The target was the ChsH2 rubredoxin-like zinc ribbon domain-containing protein from a Thorarchaeota archaeon.

Target sequence: MSNIRIKASKCQECDKVIVPPRDLCPYCRHKSTGTNLIELRNEGEVLSFTELHKPPEGFNSPLKMALVKLEYDAVVLCLGAEDFNSQVEIGSLVNLTYDSEGRVRFSLE

Starting nanobody, numbered sequentially along the chain: QVQLQESGGGLVQPGGSLRLSCAASGSTSSIAAMGWYRQDPGKGRELVALIINFDTTLYAGSVKGRFTISRDNAKNTVYLEMSSLKPEDTAVYYCNAITRTRSGKLKDFWGQGTQVTVSS

Predicted starting complex, target first:
């Protein structure tokens, strides 16, 4: 059974891995087409989290958000899964998925 | 340290359009998300639109289909294009940036706000 893969890019200049994939590396702050597309495992670790207590319609309240570290030290800000009702802590192990609108979501492993 | 400067607010008639801009300066490489909140007198701030990781968007249900958030990463500027404006959209609109610190912690920064008034 294939696992969800997280799309990313790798900067050809500084080798940093960026999620979501980008043509312009935010760390090098300059041009150009210096990134390669890659895919990452969807497993990650929570570095920090926050909550939106008045989220948009159609989202759980509070809407949990987490900064998640993936392989190659890639870091992405994610939303809690649509049915997420668990506590999240720094160090929590999570799996990332894409929702129907292409947003990155996390759930506890 | 991120500083946010809003512009583009004003008075419009119902059905009209406005474009809000928010320019970020300072430690902008630490920005993980930018967005717009609004506040009626006597109420708390409510999310209007948020752009996460430079391209993932969220919208309040009351504005979805009418407002569009976008980001020009080269200028570190976020825009809110508002159309089909209603009197209910009258509020002070605040730009927000969510940043990450070197220790991985999240912090919010806010602009001073820009007034949008939708009135006959």
């Amino acid at each position: 059974m294939s696992n969800i893969r997280i799309k990313a890019s790798k900067c050809q200049e500084c080798d940093k891995v960026i999620v979501p994939p980008r043509d312009l590396c935010p760390y090098c702050r300059h041009k150009s087409t210096g990134t390669n597309l890659i895919e990452l495992r969807n497993e990650g670790e929570v570095l920090s989290f926050t909550e939106l207590h008045k989220p948009p319609e159609g989202f759980n309240s509070p809407l949990k958000m987490a900064l998640v570290k993936l392989e190659y030290d890639a870091v992405v800000l994610c939303l809690g899964a649509e049915d997420f009702n668990s506590q999240v802590e720094i160090g929590s192990l999570v799996n990332l998925t894409y929702d129907s609108e292409g947003r990155v979501r996390f759930s506890l492993e | 340290q991120v500083q946010l400067q809003e512009s583009g607010g004003g008075l419009v008639q119902p059905g009209g359009s406005l474009r809000l801009s928010c320019a970020a300066s300072g430690s902008t490489s630490s920005i993980a998300a930018m967005g717009w909140y609004r506040q009626d007198p006597g109420k708390g701030r409510e999310l209007v639109a948020l752009i996460i990781n430079f391209d993932t968007t969220l919208y309040a249900g009351s504005v979805k289909g009418r407002f569009t958030i976008s980001r020009d990463n080269a200028k570190n500027t976020v825009y809110l294009e508002m159309s089909s404006l209603k009197p209910e959209d009258t509020a002070v609109y605040y730009c927000n940036a969510i940043t990450r610190t070197r220790s991985g912690k999240l912090k919010d920064f806010w602009g001073q706000g820009t007034q949008v008034t939708v009135s006959s």

All structures and binding outcomes here were computed, not measured.

## Design 1: N53Y

The short version for N53Y was likely worse binding than the starting nanobody, which stayed the reference. In the binder's CDR2 loop, Asn53 had rested against target Pro20 and Leu77 and hydrogen-bonded to the Leu77 backbone. The tyrosine variant could not be placed reliably, perhaps because a bulky ring could not reproduce that close bond.

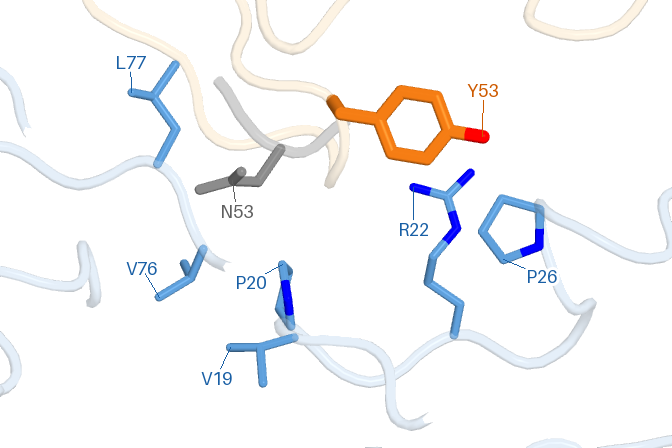
N53Y near target Pro20 and Leu77, with the old side chain gray, the new one orange and target residues blue. The close-ups each come from a single predicted structure, whose polar contacts are dashed; the discussion ignores those that don't recur across predictions.

## Design 2: L58S

The prediction for L58S came back unfavorable. Leu58, also in CDR2, had lain against target Pro56 and Phe59, and serine left the binding arrangement uncertain. A small polar group was probably a poor partner for those nonpolar rings.

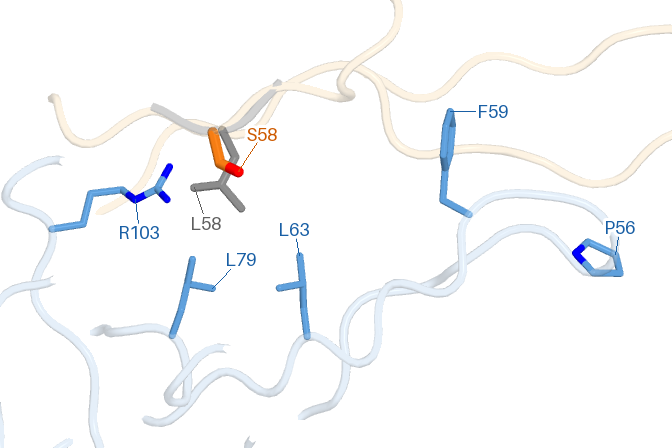
L58S with target Pro56, Phe59, Leu63, Leu79 and Arg103.

## Design 3: A32L

Once A32L was made, the modelled interaction strengthened, and this design became the reference. In CDR1, Ala32 had contacted target Leu77, whereas leucine reached target Leu67. The longer side chain plausibly fitted this hydrophobic strand surface more snugly.

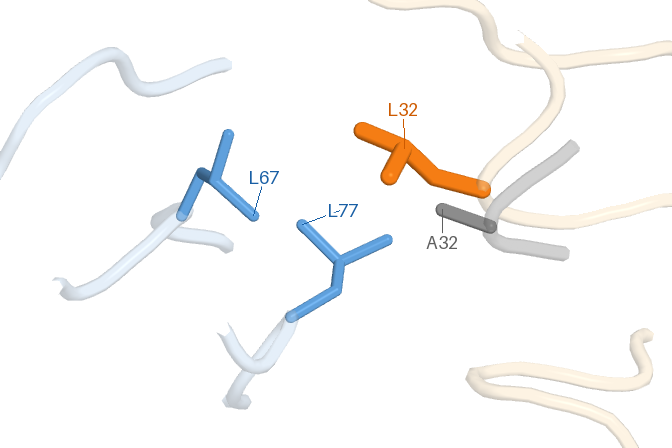
A32L beside target Leu67 and Leu77.

## Design 4: D55Q

Following D55Q, the nanobody was expected to bind about as strongly as before, so the substitution was not kept. Asp55 in CDR2 had only grazed target Pro20. Glutamine made fuller contact with that proline, to no evident benefit.

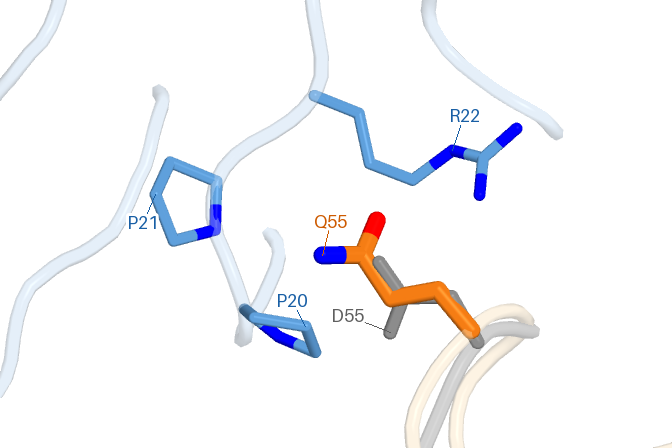
D55Q beside target Pro20, Pro21 and Arg22.

## Design 5: L32I

Modelled with the target, the L32I variant seemed a weaker binder than the reference. Isoleucine contacted target Leu77, as alanine had, instead of Leu67. Leucine and isoleucine are equal in size, so the likely cause was shape: isoleucine branches closer to the backbone.

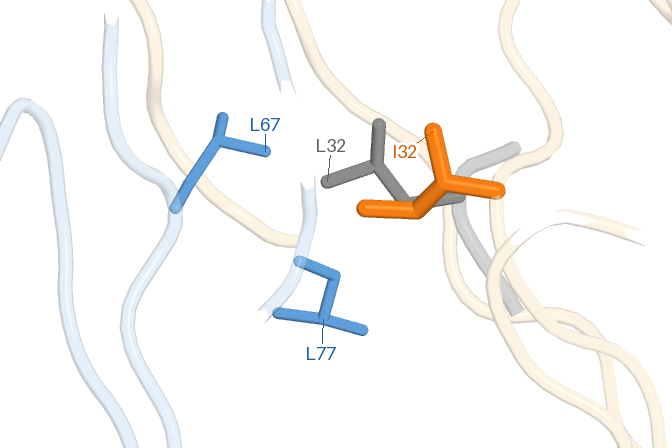
L32I with target Leu67 and Leu77.

## Design 6: L32T

L32T was predicted to reduce affinity. Threonine only brushed target Leu67 and Leu77, and binder Leu58 lost a contact with target Leu79. Shorter and more polar than leucine, threonine apparently covered this greasy patch poorly. Leu32 stayed.

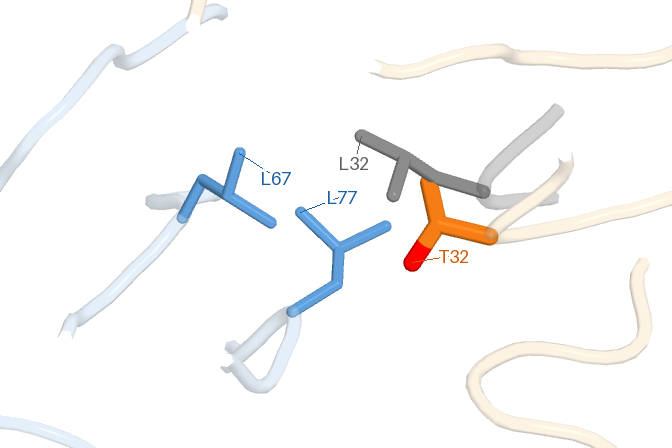
L32T next to target Leu67 and Leu77.

## Design 7: T56N

In brief, T56N likely worsened binding. Thr56 in CDR2 had leaned on target Arg103, while asparagine merely skimmed target Gly102. Binder Leu58 gained a contact with target Pro56, but that did not appear to compensate.

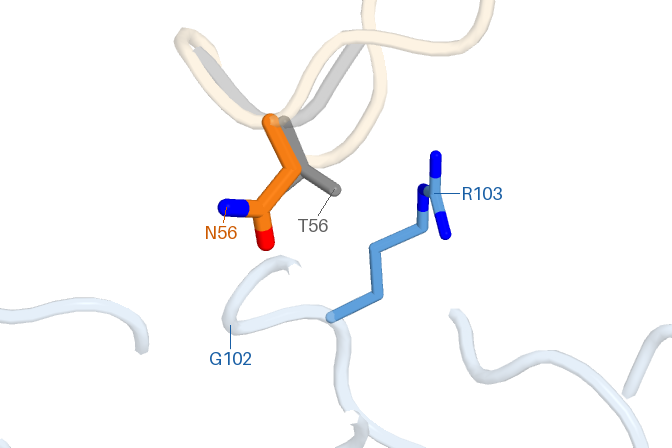
T56N beside target Gly102 and Arg103.

## Design 8: N53F

When N53F was evaluated, the computed verdict was strongly unfavorable. In the reference, Asn53 hydrogen-bonded to the backbone of target Leu77; with phenylalanine, no dependable complex emerged. Both aromatic replacements had now fared badly, suggesting that the site called for a compact hydrogen-bonding group.

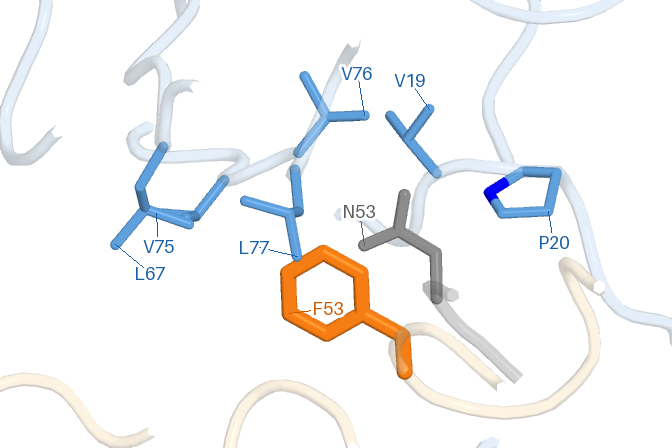
N53F among target Val19, Pro20, Val76 and Leu77.

## Design 9: I52K

With I52K in place, the predicted interaction was severely undermined. Ile52 in CDR2 had sat against target Leu77, and the lysine variant had no trustworthy placement. Burying a charge against this hydrophobic strand would probably be costly.

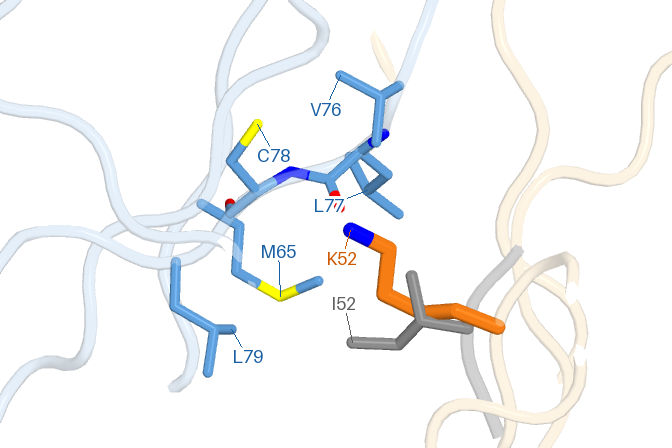
I52K laid onto the reference's pose, near target Met65, Leu77 and Leu79.

## Design 10: L106N

After L106N, the nanobody was predicted to bind about as well as the reference, but in a different pose. Leu106 in CDR3 had covered target Ser48, Phe49 and Thr50, whereas asparagine met target Leu47. Because the binder had moved, the tie did not show that the two side chains were interchangeable. Leu106 was retained.

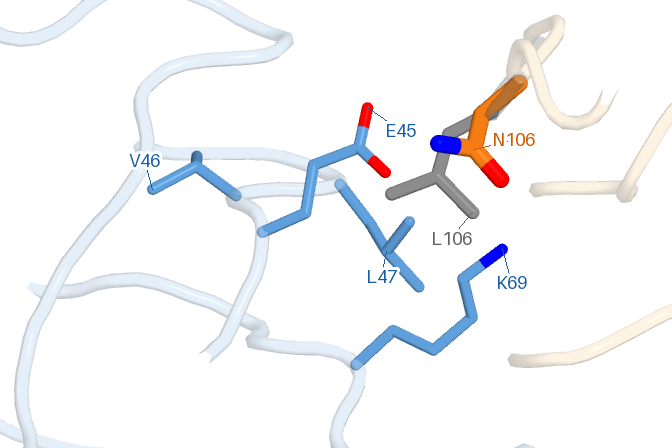
L106N near target Glu45, Val46, Leu47 and Lys69, with the old binder laid onto the new pose.

## Design 11: G104R

The G104R variant looked like a stronger binder in the model and became the reference, carrying A32L with it. Gly104 in CDR3 had hardly reached target Leu47 and Ser48. Arginine lay against that leucine and formed a salt bridge with target Asp73. These gains apparently outweighed both the nearby positive charge of target Lys69 and a lost contact between binder Leu58 and target Leu79.

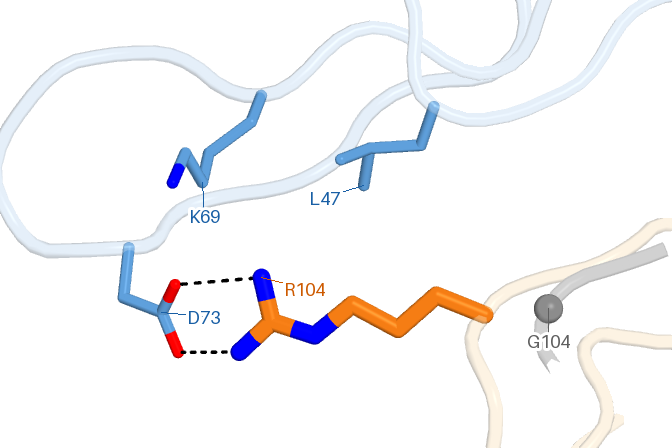
G104R with target Leu47, Lys69 and Asp73.

## Design 12: T56S

T56S was computed to be about neutral for affinity and was not carried forward. Serine traded threonine's contact with target Arg103 for glancing touches on Gly102 and Arg103. Looser packing alone therefore seemed unlikely to explain asparagine's earlier setback; a small hydroxyl-bearing side chain may have been what mattered.

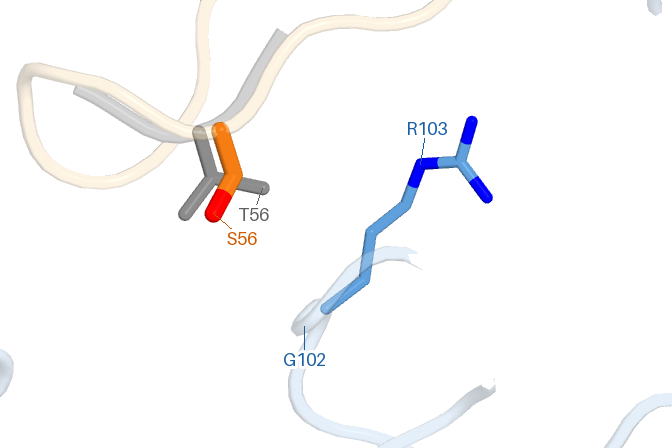
T56S next to target Gly102 and Arg103.

## Design 13: D55E

For D55E, the upshot was likely no change in binding, and Asp55 stayed. Like glutamine, glutamate turned a faint touch on target Pro20 into a firmer one. Neither extra length nor the presence of a negative charge seemed to count for much here.

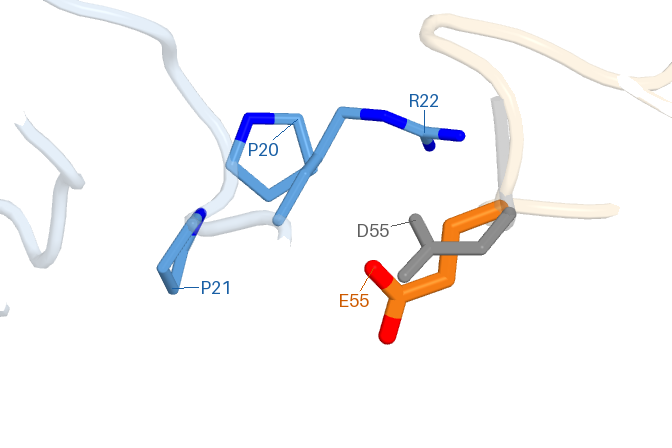
D55E with target Pro20, Pro21 and Arg22.

## Design 14: L58D

The computed call on L58D was strongly unfavorable. Leu58 had contacted target Phe59 and Arg103 in the reference, and the aspartate variant could not be positioned with confidence. Although aspartate can pair with arginine, this result and the serine one suggested that hydrophobic contact mattered more.

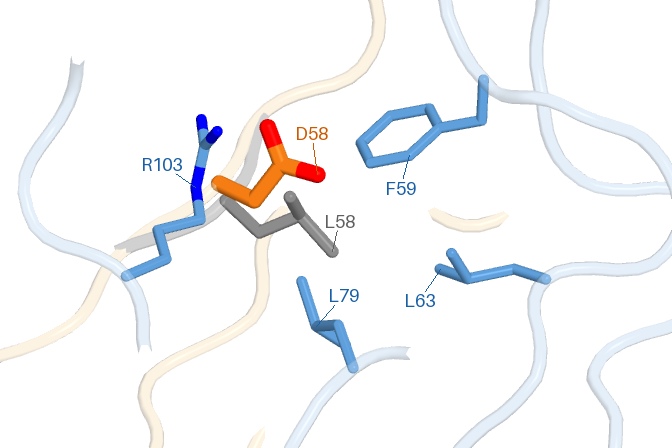
L58D laid onto the reference's pose, near target Phe59, Leu63, Leu79 and Arg103.

## Design 15: R100M

Making R100M strengthened the predicted interaction, and it joined A32L and G104R in the reference. Both side chains at this CDR3 position contacted target Leu67 and Val75, so those contacts alone did not explain the gain. Methionine may have suited these nonpolar neighbors by offering a flexible chain without a charge. Elsewhere, binder Tyr37 picked up target Leu52, while binder Leu58 let go of target Arg103.

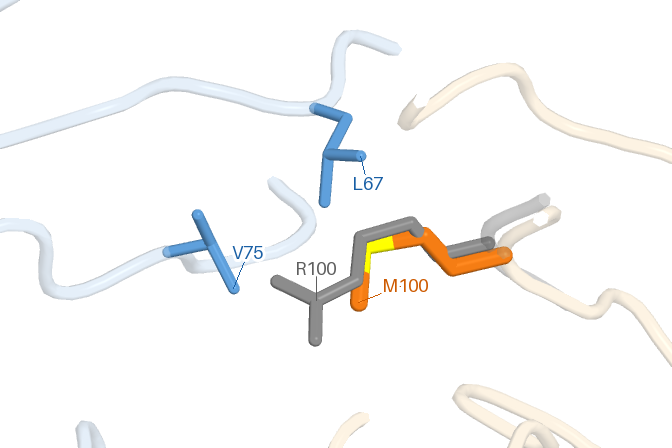
R100M beside target Leu67 and Val75.

## Design 16: R104V

Following R104V, the nanobody was expected to bind far more weakly. Valine kept the contact with target Leu47 but could not form the salt bridge to Asp73, which pointed to the charge pair as arginine's main contribution. Binder Thr57 also lost its backbone hydrogen bond to target Arg103, although binder Leu58 regained contact with that residue.

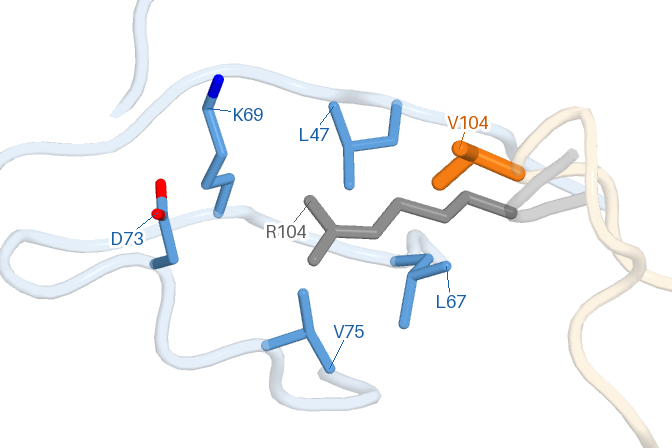
R104V with target Leu47, Lys69 and Asp73.

## Design 17: L106N

Modelled on the updated reference, the L106N variant appeared to be a far weaker binder. Leu106 had contacted target Ser48, Phe49, Thr50, Leu67 and Leu77, with its backbone hydrogen-bonded to Ser48. Asparagine instead hydrogen-bonded to Thr50 and the Phe49 backbone, probably a poor exchange for so much packing.

The effects spread: binder Tyr37, Thr57 and Arg104 lost their respective contacts with target Leu52, Arg103 and Leu47, while binder Phe54 gained one with target Pro26. The same substitution had looked neutral before G104R and R100M, so its effect seemed to depend on the surrounding sequence and pose.

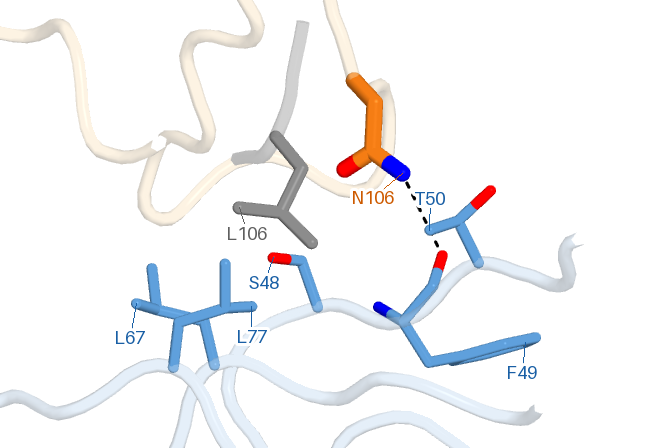
L106N among target Ser48, Phe49, Thr50, Leu67 and Leu77.

## The final design

The best design overall was A32L+G104R+R100M. It was predicted to bind far better than the starting nanobody, with moderate confidence in the modelled interface.

Final sequence: QVQLQESGGGLVQPGGSLRLSCAASGSTSSILAMGWYRQDPGKGRELVALIINFDTTLYAGSVKGRFTISRDNAKNTVYLEMSSLKPEDTAVYYCNAITMTRSRKLKDFWGQGTQVTVSS

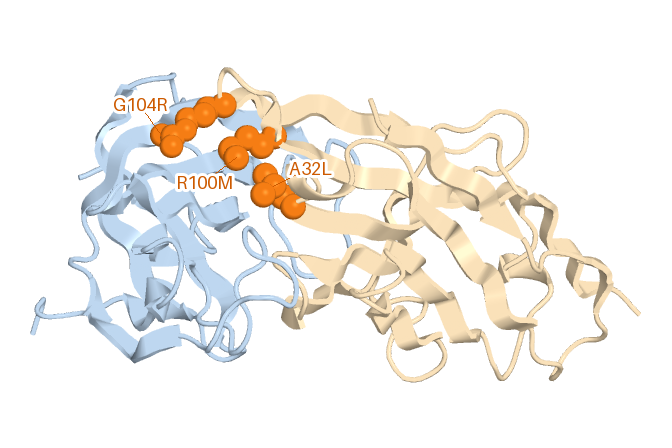
The final complex, with the target pale blue, the binder pale orange and the A32L+G104R+R100M side chains as orange spheres.

## What this target wants

The predictions favored hydrophobic side chains against the target's strand surface of Leu67, Val75, Leu77 and Leu79. The binder supplied Ile52, Met100 and Leu106, the last also covering target Ser48 to Thr50. At binder position 32, leucine did better than alanine, isoleucine or threonine, although it was not among the final model's main contacts. Binder Leu58 added nonpolar contact with target loop residues Pro56 and Phe59.

Polar groups were favored where they had specific partners: binder Asn53 with the backbone of target Leu77, and binder Arg104 with target Asp73. Position 56 accepted threonine or serine, and position 55 tolerated aspartate, glutamate or glutamine. Binder Tyr37, Leu47, Phe54 and Thr57 also touched the target but were never varied.

The predictions argued against aromatic rings at 53, lysine at 52, asparagine at 56, serine or aspartate at 58, and giving up the salt bridge at 104. In the final interface, they also disfavored trading Leu106's broad packing for asparagine's hydrogen bonds.